# Refining a nanobody against a cyanobacterial secreted protein

A phenylalanine on a loop, with an aspartate next to it, marks the site studied here. The target is a secreted protein from Cyanophyceae, possibly a single domain of it, and the binder is a nanobody of 113 residues. All structures and changes in binding described here come from computation, and none has been measured.

Target sequence: MKLTNSVLAIALLSASFSVSLTARADTVNARCSVYPKGEDRASWNGSCTFSQRQGSVEIQLQNGKRYDLRPVGNRPNQYRDQNGRSAYREMDGDRQIYRLARESVYVTFDAPEENSGSPENSGGTQPSAGTPVSRLQDLVGARAGQAENAVKQRGYQFVKSSSEGNSVYSYWLEKRTNYCVTIRTEQGRYQSIVYAGGPFDCQN

Starting nanobody: DVQLVESGGGLVQPGGSLRLSCAASESTFSSDVMAWYRQGPGEQRELVAVISSVGSARYADSVKGRFTISRDNAKNMVYLLMSNLRPEDTAVYYCNRLAWGPWGQGTQVTVSS

Co-folded model of the target and the binder:
């Protein structure tokens, strides 16, 4: 059989559109501060991303932590967190304050941007925290028990995990680079696979 | 009562430009972060750009370098200038205070390939 079978192989290359073209979905950079309930000092400050999809707010901290807030009907400023607990947003000019069950998250869009112009131009380092791990993005949405072998086979070593609410955070060492990777799992499925901001989350 | 009115959408060829407008009926929006969102066919409504009360802008990665958000607080207007439009920019575009609940009708942008 001649070249006709080769044409079918070429047609299968249409999967190259993979629609995963926007692994960095429509999110914007912000600065975040986390205040434990009853505390007047932040437990964490740093860069974050902010997105809003069908009314739901997603806040992704550079340390790998994520807040998912679902709106309560059509009520402005009222949300449920990923554990179903009540959450409330306050609008304070250029600040958004999300008051959650155990902490408040301040989101600011008017803070000066970091000098994000060229860390790679000035000396090339590991990816910024929160950057999607391109080699693993096809595993987002997969069942964690089924995806774990693929993660290992692609050169990642499990280090540790921790649970926060309905999320399980697993930390993996990318063997080729020694970069730390955070995988967030919810309801048994991988929800995000990103680089951590440094090696600390991959240390026992 | 309509509190936000989006306009300026239309049909445009790839590589073309459009300027969207958002008119607010109340001056209280001049003190808040304003945003543009879009919802493509079969997709979720997603954040595109934000602008602070003093004009500082941030963009989603998918539109950086092609879209420009601006505001005129004296007129209670927010704009989105879209350049180098692509078929994947086809969507209904919405304006709102960032993370506010109620939505307007939006304005349709269609980029035909």
């Amino acid at each position: 059989m001649k070249l006709t079978n080769s044409v079918l192989a070429i047609a299968l290359l249409s999967a190259s559109f993979s629609v995963s073209l926007t692994a960095r979905a429509d999110t914007v950079n912000a600065r975040c501060s986390v205040y434990p309930k009853g505390e007047d000092r932040a437990s964490w400050n740093g860069s974050c991303t902010f997105s809003q999809r069908q009314g739901s707010v997603e806040i992704q901290l550079q340390n790998g932590k994520r807040y998912d807030l679902r709106p309560v009907g059509n009520r402005p400023n009222q949300y449920r967190d990923q554990n179903g607990r009540s959450a409330y947003r306050e609008m304070d000019g250029d600040r958004q304050i999300y008051r959650l069950a155990r902490e408040s998250v301040y989101v600011t869009f008017d803070a000066p941007e970091e000098n994000s112009g060229s860390p790679e131009n000035s000396g090339g380092t590991q990816p910024s925290a929160g950057t999607p791990v391109s080699r693993l993005q096809d595993l987002v949405g997969a069942r964690a028990g089924q995806a774990e072998n693929a993660v290992k086979q692609r050169g990642y070593q499990f280090v540790k995990s921790s649970s926060e609410g309905n999320s399980v955070y697993s930390y993996w060492l990318e063997k080729r680079t020694n970069y730390c990777v955070t995988i967030r799992t919810e309801q048994g499925r991988y929800q995000s696979i990103v680089y951590a901001g440094g090696p600390f989350d991959c240390q026992n | 009562d309509v509190q936000l009115v989006e306009s300026g959408g239309g049909l445009v060829q790839p590589g073309g430009s459009l300027r969207l407008s958002c008119a607010a009926s109340e001056s209280t929006f001049s003190s808040d972060v304003m945003a543009w969102y879009r919802q493509g066919p079969g997709e979720q409504r997603e954040l595109v750009a934000v602008i602070s009360s003093v004009g500082s802008a941030r963009y989603a990665d998918s539109v950086k370098g092609r879209f420009t958000i601006s505001r005129d607080n004296a007129k209670n207007m927010v704009y989105l200038l879209m350049s180098n439009l692509r078929p994947e920019d086809t969507a209904v575009y919405y304006c709102n205070r960032l993370a506010w609940g109620p939505w307007g009708q939006g304005t349709q942008v269609t980029v035909s390939s």

Residues are numbered sequentially along each chain, without an antibody numbering scheme.

In the starting model, the nanobody's Val33, Val50 and Leu98 gather around that phenylalanine, the target's Phe109. CDR2 lies beside the target's Asp94 and Asp110, while CDR3 reaches toward Tyr79, Arg89 and Met91. The framework also takes part, with Arg45 and Leu47 forming backbone hydrogen bonds to the target's Gln54 and Gln52, respectively.

Each design alters the incumbent, meaning the best design so far, and is compared with it. All changes are made in the nanobody.

## 1. Val33→Asn

With Val33→Asn in CDR1, the design is expected to be a weaker binder. Valine rests against the target's Asp94 and Phe109, whereas the asparagine variant has no reliable bound arrangement. A polar amide is probably a poor substitute for hydrocarbon beside an aromatic ring. Valine stays.

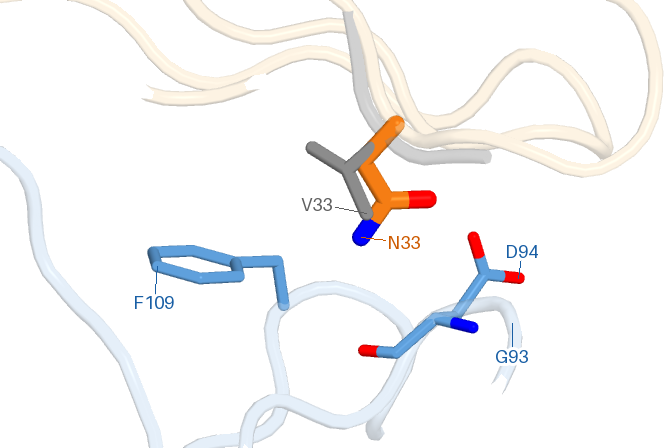
Val33→Asn is laid onto the earlier pose near the target's Gly93, Asp94 and Phe109, with the old side chain gray, the new one orange and target residues blue. Dashes in these pictures mark polar contacts in a single prediction; the text counts only contacts that most of the models share.

## 2. Ser53→Ala and Ala99→Val

Combining Ser53→Ala in CDR2 with Ala99→Val in CDR3 gives a poorer predicted binder, whose placement is uncertain. In the incumbent, Ser53 hydrogen-bonds to the target's Asp94 through both side chain and backbone, and the backbone of Ala99 bonds to Gln52, Tyr79 and Arg89. One change removes a hydroxyl and the other adds bulk. Either could be responsible, and neither is kept.

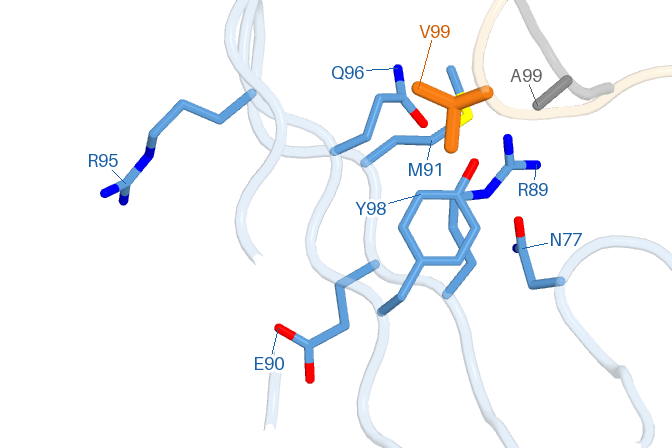
Ala99→Val is overlaid on the earlier pose, near target residues including Arg89, Met91 and Gln96.

## 3. Arg58→Thr

Arg58→Thr in CDR2 leaves the modelled interaction about the same. Arginine lies against the target's Val28 and Glu113 and hydrogen-bonds to the backbone of Asn29 and Ala111. Threonine retains only the Val28 contact, which suggests that those bonds contribute little overall, perhaps because water satisfies the same groups just as well. The incumbent stands.

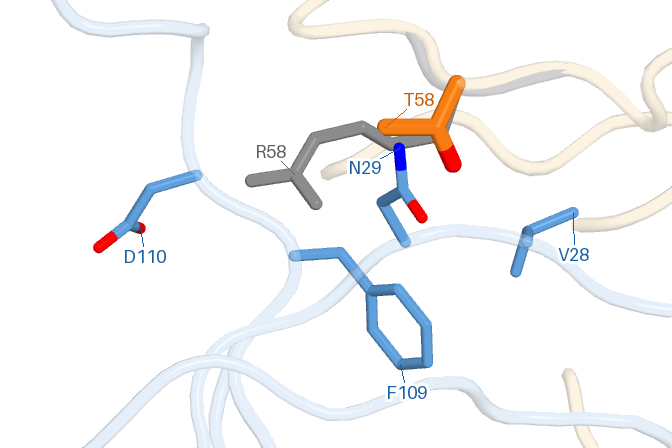
Arg58→Thr appears beside the target's Val28, Asn29, Phe109 and Asp110, with the old binder laid onto the new pose.

## 4. Ser53→Asp

The modelled interaction gets weaker with Ser53→Asp. Serine's hydroxyl can donate a hydrogen bond to the target's Asp94, but an ionized aspartate cannot, and it brings a like charge. No dependable pose emerges, plausibly for these reasons, and the change is dropped.

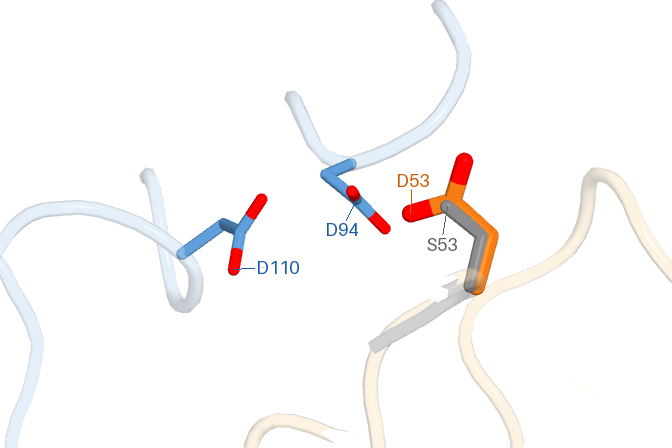
Ser53→Asp is superimposed on the earlier pose near the target's Asp94 and Asp110.

## 5. Ala99→His

Ala99→His produces a poorer predicted binder, which cannot be placed with confidence. Alanine's hydrogen bonds to the target's Gln52, Tyr79 and Arg89 use the backbone, so histidine could in principle make them too. Its ring, however, may keep the backbone from coming close enough. Alanine remains.

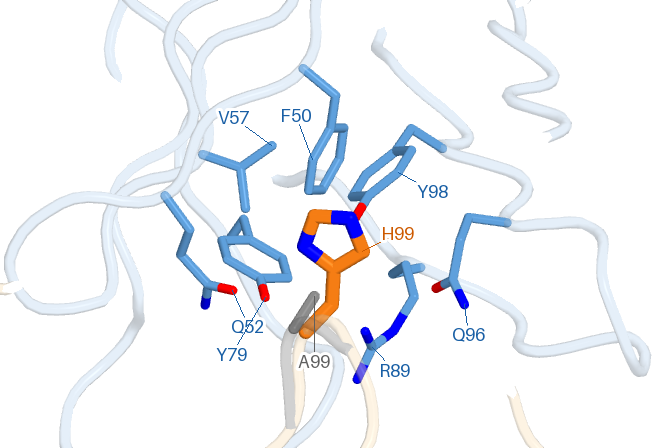
Ala99→His is set on the earlier pose among target residues including Gln52, Tyr79 and Arg89.

## 6. Tyr59→His

The design carrying Tyr59→His in CDR2 is expected to be a stronger binder. Both the tyrosine and the smaller histidine only graze the target's Thr27 and Val28, so the contacts do not explain the gain. This design becomes the incumbent.

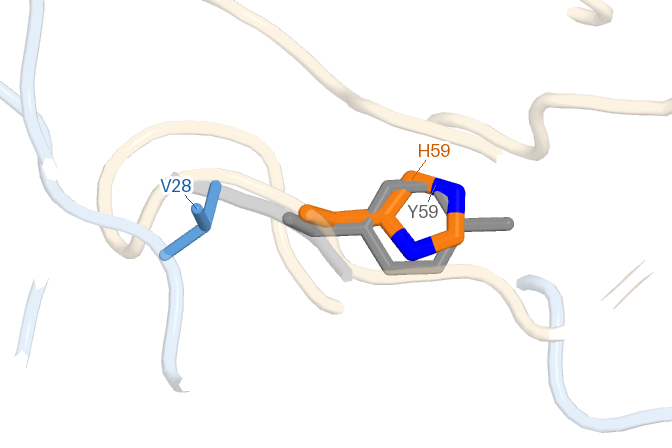
Tyr59→His is shown near the target's Val28, with the old binder laid onto the new pose.

## 7. Ser31→Trp

With Ser31→Trp in CDR1, the modelled interaction gets much weaker and the pose becomes uncertain. Serine makes only glancing contact with the target's Gly93 and Asp94, too little to account for such a loss. The bulky indole might disturb the shape of CDR1. Serine is retained.

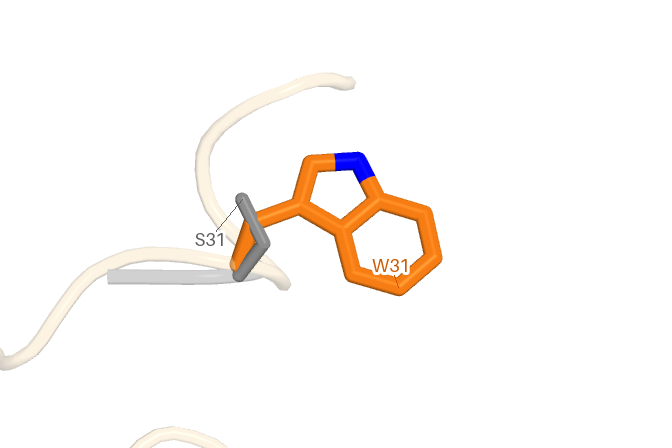
Ser31→Trp is laid onto the earlier pose, with no target residue close enough to be drawn.

## 8. Ser53→Val

Ser53→Val is expected to make a much weaker binder, and no convincing complex is found. Valine has no hydroxyl to offer the target's Asp94 and would put a branched hydrocarbon beside its carboxylate. Together with the aspartate result, this points to a need for a small hydrogen-bond donor. The incumbent is unchanged.

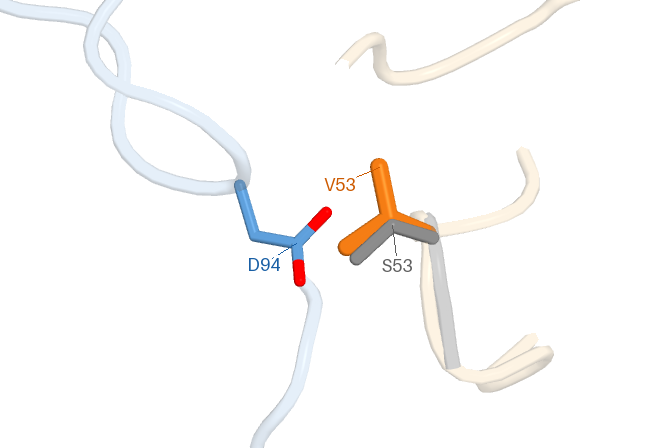
Ser53→Val is overlaid on the earlier pose next to the target's Asp94.

## 9. Val50→Tyr

A far poorer predicted binder results from Val50→Tyr in CDR2. Valine sits against the target's Phe109, while the tyrosine variant has no well-defined pose. Aromatic rings can pair favorably when there is room, but this space probably fits only a compact side chain. Valine stays.

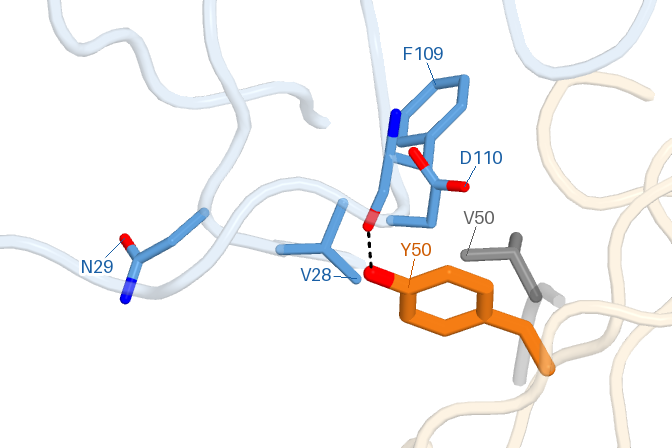
Val50→Tyr is shown with the target's Val28, Asn29, Phe109 and Asp110.

## 10. Ser53→Ile and Ser56→Arg

Ser53→Ile and Ser56→Arg, both in CDR2, together make the modelled interaction much weaker and leave the placement in doubt. In the incumbent, Ser53 bonds to the target's Asp94 and Ser56 rests on Asp110. Isoleucine resembles the valine already tried at position 53 and might account for the loss alone, so arginine's effect is unknown. Both changes are discarded.

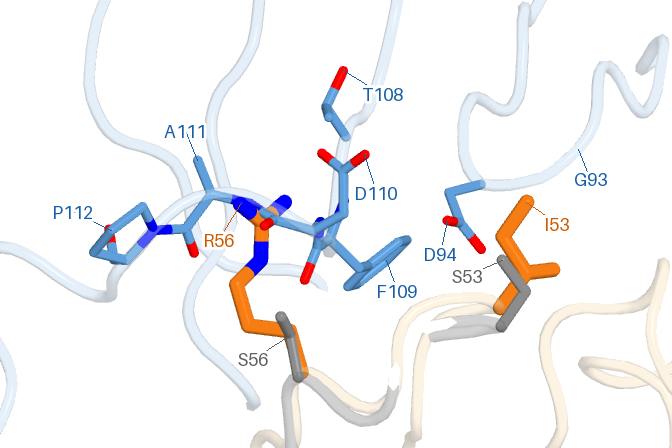
Ser53→Ile and Ser56→Arg are placed on the earlier pose near target residues including Asp94, Phe109 and Asp110.

## 11. Asp32→Ile and Val54→Arg

Pairing Asp32→Ile in CDR1 with Val54→Arg in CDR2 yields a better predicted binder. Asp32 lightly brushes the target's Met91, Gly93 and Asp94, and isoleucine brushes only Asp94. Val54 just reaches Asp94, while arginine also skims Asp110.

The pose shifts, and new hydrogen bonds join the nanobody's Val33 backbone to the target's Asp94, and its Arg58 to the backbone of Phe109. Removing a negative charge and adding a positive one may suit this acidic patch, although neither change can be credited separately. Both pass into the new incumbent.

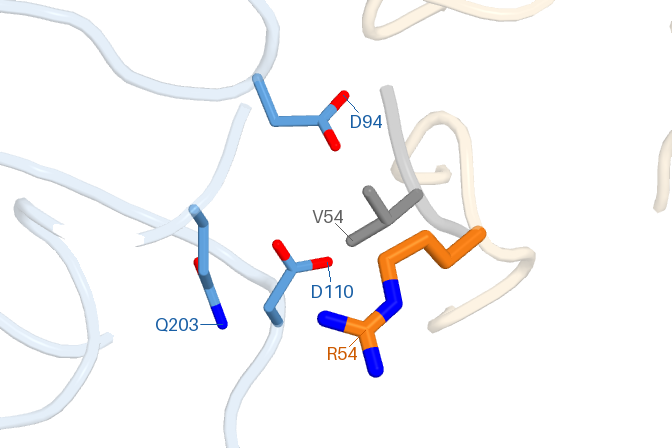
Val54→Arg is shown with the target's Asp94, Asp110 and Gln203.

## 12. Ser52→Asp

After Ser52→Asp in CDR2, the design is expected to be a much weaker binder, with no trustworthy pose. Serine touches both Asp94 and Asp110 of the target. Another carboxylate so close to them would probably be repelled, and the change is rejected.

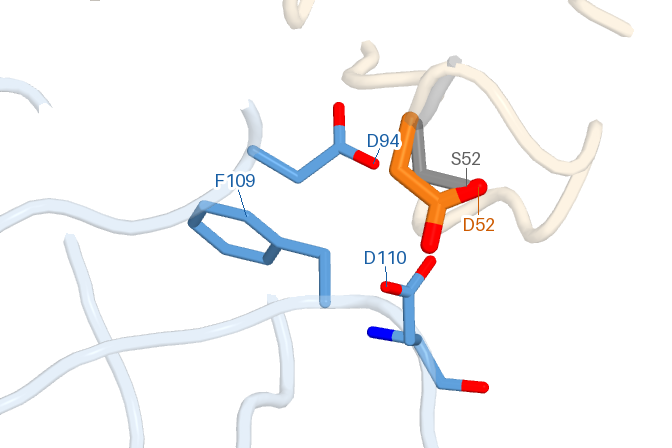
Ser52→Asp is superimposed on the earlier pose near the target's Asp94, Phe109 and Asp110.

## 13. Ser56→Ala

Predicted binding is essentially unchanged by Ser56→Ala. In the incumbent, serine hydrogen-bonds to the backbone of the target's Phe109 and lies against Asp110. Alanine keeps the Asp110 contact and gives up the bond, which therefore appears dispensable. With no clear gain, serine stays.

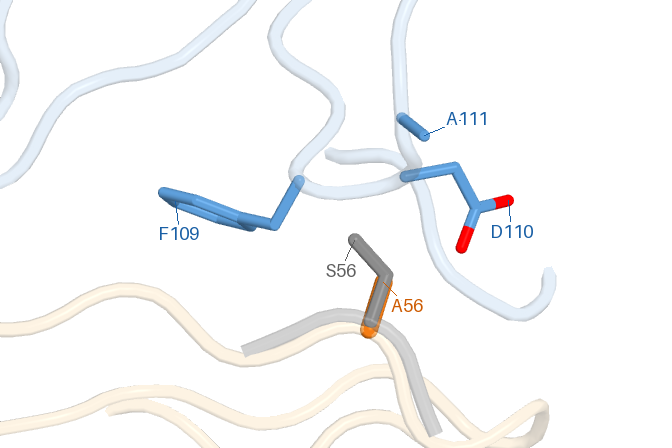
Ser56→Ala is shown beside the target's Phe109, Asp110 and Ala111.

## 14. Ser56→Thr

Ser56→Thr gives a poorer predicted binder. Threonine still touches the target's Asp110 but, despite its hydroxyl, loses the bond to the Phe109 backbone. Alanine loses the same bond without penalty, so the likelier cause is threonine's branched shape fitting badly here. The incumbent holds.

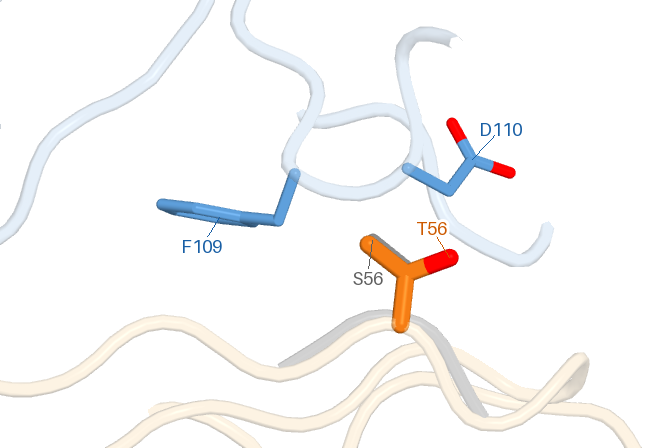
Ser56→Thr appears by the target's Phe109 and Asp110, with the old binder laid onto the new pose.

## 15. Trp100→Pro

The modelled interaction gets stronger with Trp100→Pro in CDR3. In the incumbent, tryptophan lies against the target's Asn77 and Met91. Proline instead nestles against Gly55, Pro71, Pro76 and Tyr79.

Neighboring backbone hydrogen bonds also rearrange: the nanobody's Arg97 replaces Leu98 as a partner of the target's Arg89, and Ala99 regains a bond to Gln52. Proline's compact ring probably suits this largely nonpolar patch and may also stiffen CDR3. This design takes over as the incumbent.

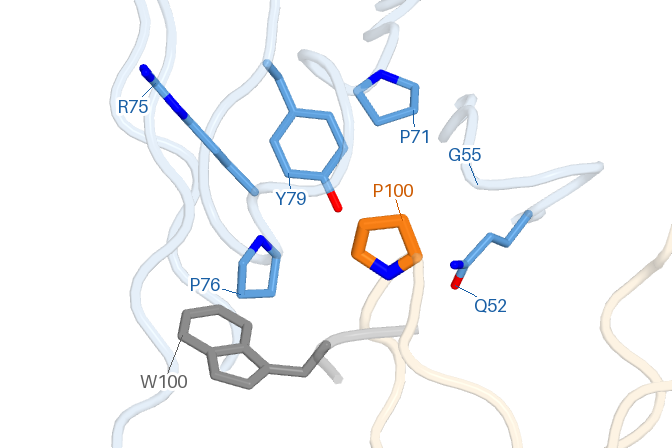
Trp100→Pro is shown among target residues including Gly55, Pro71, Pro76 and Tyr79, with the old binder laid onto the new pose.

## 16. Ile32→Pro

With Ile32→Pro, the design is about equal to the incumbent as a predicted binder. Isoleucine now makes slight contact with the target's Met91, Gly93 and Asp94. Proline sits more fully against Gly93 and Asp94, but the nanobody's Val33 loses its backbone bond to Asp94. These effects may cancel, and isoleucine is kept.

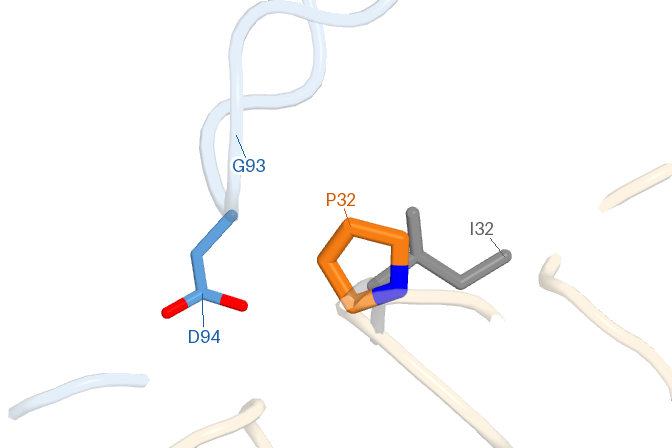
Ile32→Pro appears near the target's Gly93 and Asp94, with the old binder laid onto the new pose.

## 17. Ser53→Gly

Ser53→Gly is expected to make a weaker binder. Glycine preserves the backbone hydrogen bond to the target's Asp94 but has no side chain to add its own. The nanobody also loses backbone bonds from Val33 to Asp94 and from Asp61 to the target's Thr27. Since glycine cannot crowd the site, the result suggests that serine's hydroxyl matters as well as its small size. Serine remains.

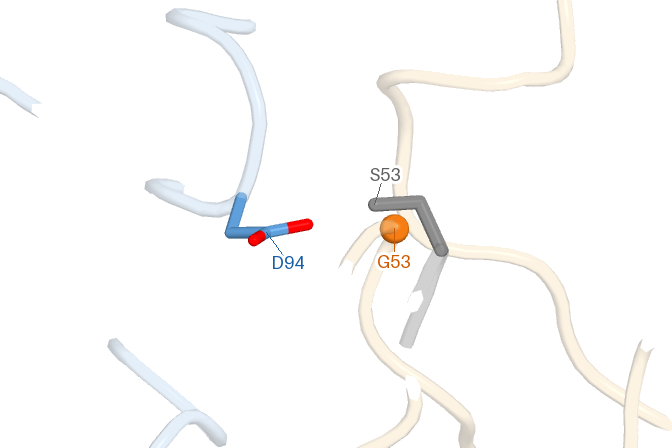
Ser53→Gly is shown beside the target's Asp94.

## The resulting nanobody

The best design overall is design 15, which carries Asp32→Ile, Val54→Arg, Tyr59→His and Trp100→Pro. It is a far better predicted binder than the starting nanobody, and its interface is modelled with confidence.

Final sequence: DVQLVESGGGLVQPGGSLRLSCAASESTFSSIVMAWYRQGPGEQRELVAVISSRGSARHADSVKGRFTISRDNAKNMVYLLMSNLRPEDTAVYYCNRLAPGPWGQGTQVTVSS

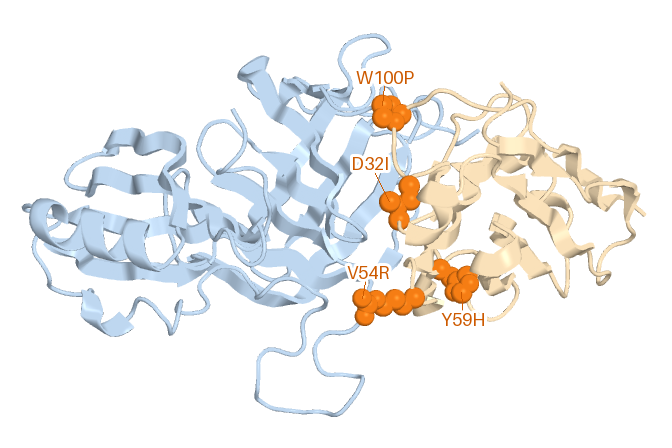
The whole final complex shows the target in pale blue and the binder in pale orange, with side chains that differ from the start as orange spheres.

## What this target wants from a binder

Around the target's Phe109, the predictions favor compact hydrophobic side chains. The binder's Val33 and Val50 supply them, joined by the untested Leu98. Asparagine at 33 and tyrosine at 50 are both disfavored.

At the target's Asp94 and Asp110, the models favor small hydrogen-bond donors. The binder's Ser53 bonds to Asp94, and every design that replaces it fares worse, while Ser52 bonds to Asp110 in the final complex. Aspartate should be avoided at both positions. Nearby, Ile32 and Arg54 are favored as a pair, position 56 accepts serine or alanine better than threonine, and tryptophan at 31 is strongly disfavored.

In CDR3, the predictions favor a small alanine at 99, its backbone bonded to the target's Gln52, and proline at 100 against Pro71, Pro76 and Tyr79. Elsewhere in the binder, position 58 tolerates threonine, and histidine is preferred to tyrosine at 59 for reasons that remain unclear.

The binder's framework completes the modelled interface. Tyr37, Arg45 and Leu47 hydrogen-bond with the target's Gln52 or Gln54, Glu46 forms a salt bridge with Arg53, and Asp61 and Ser62 engage the loop holding Asp26 and Thr27. None of these binder positions is varied here, so their side-chain preferences remain open.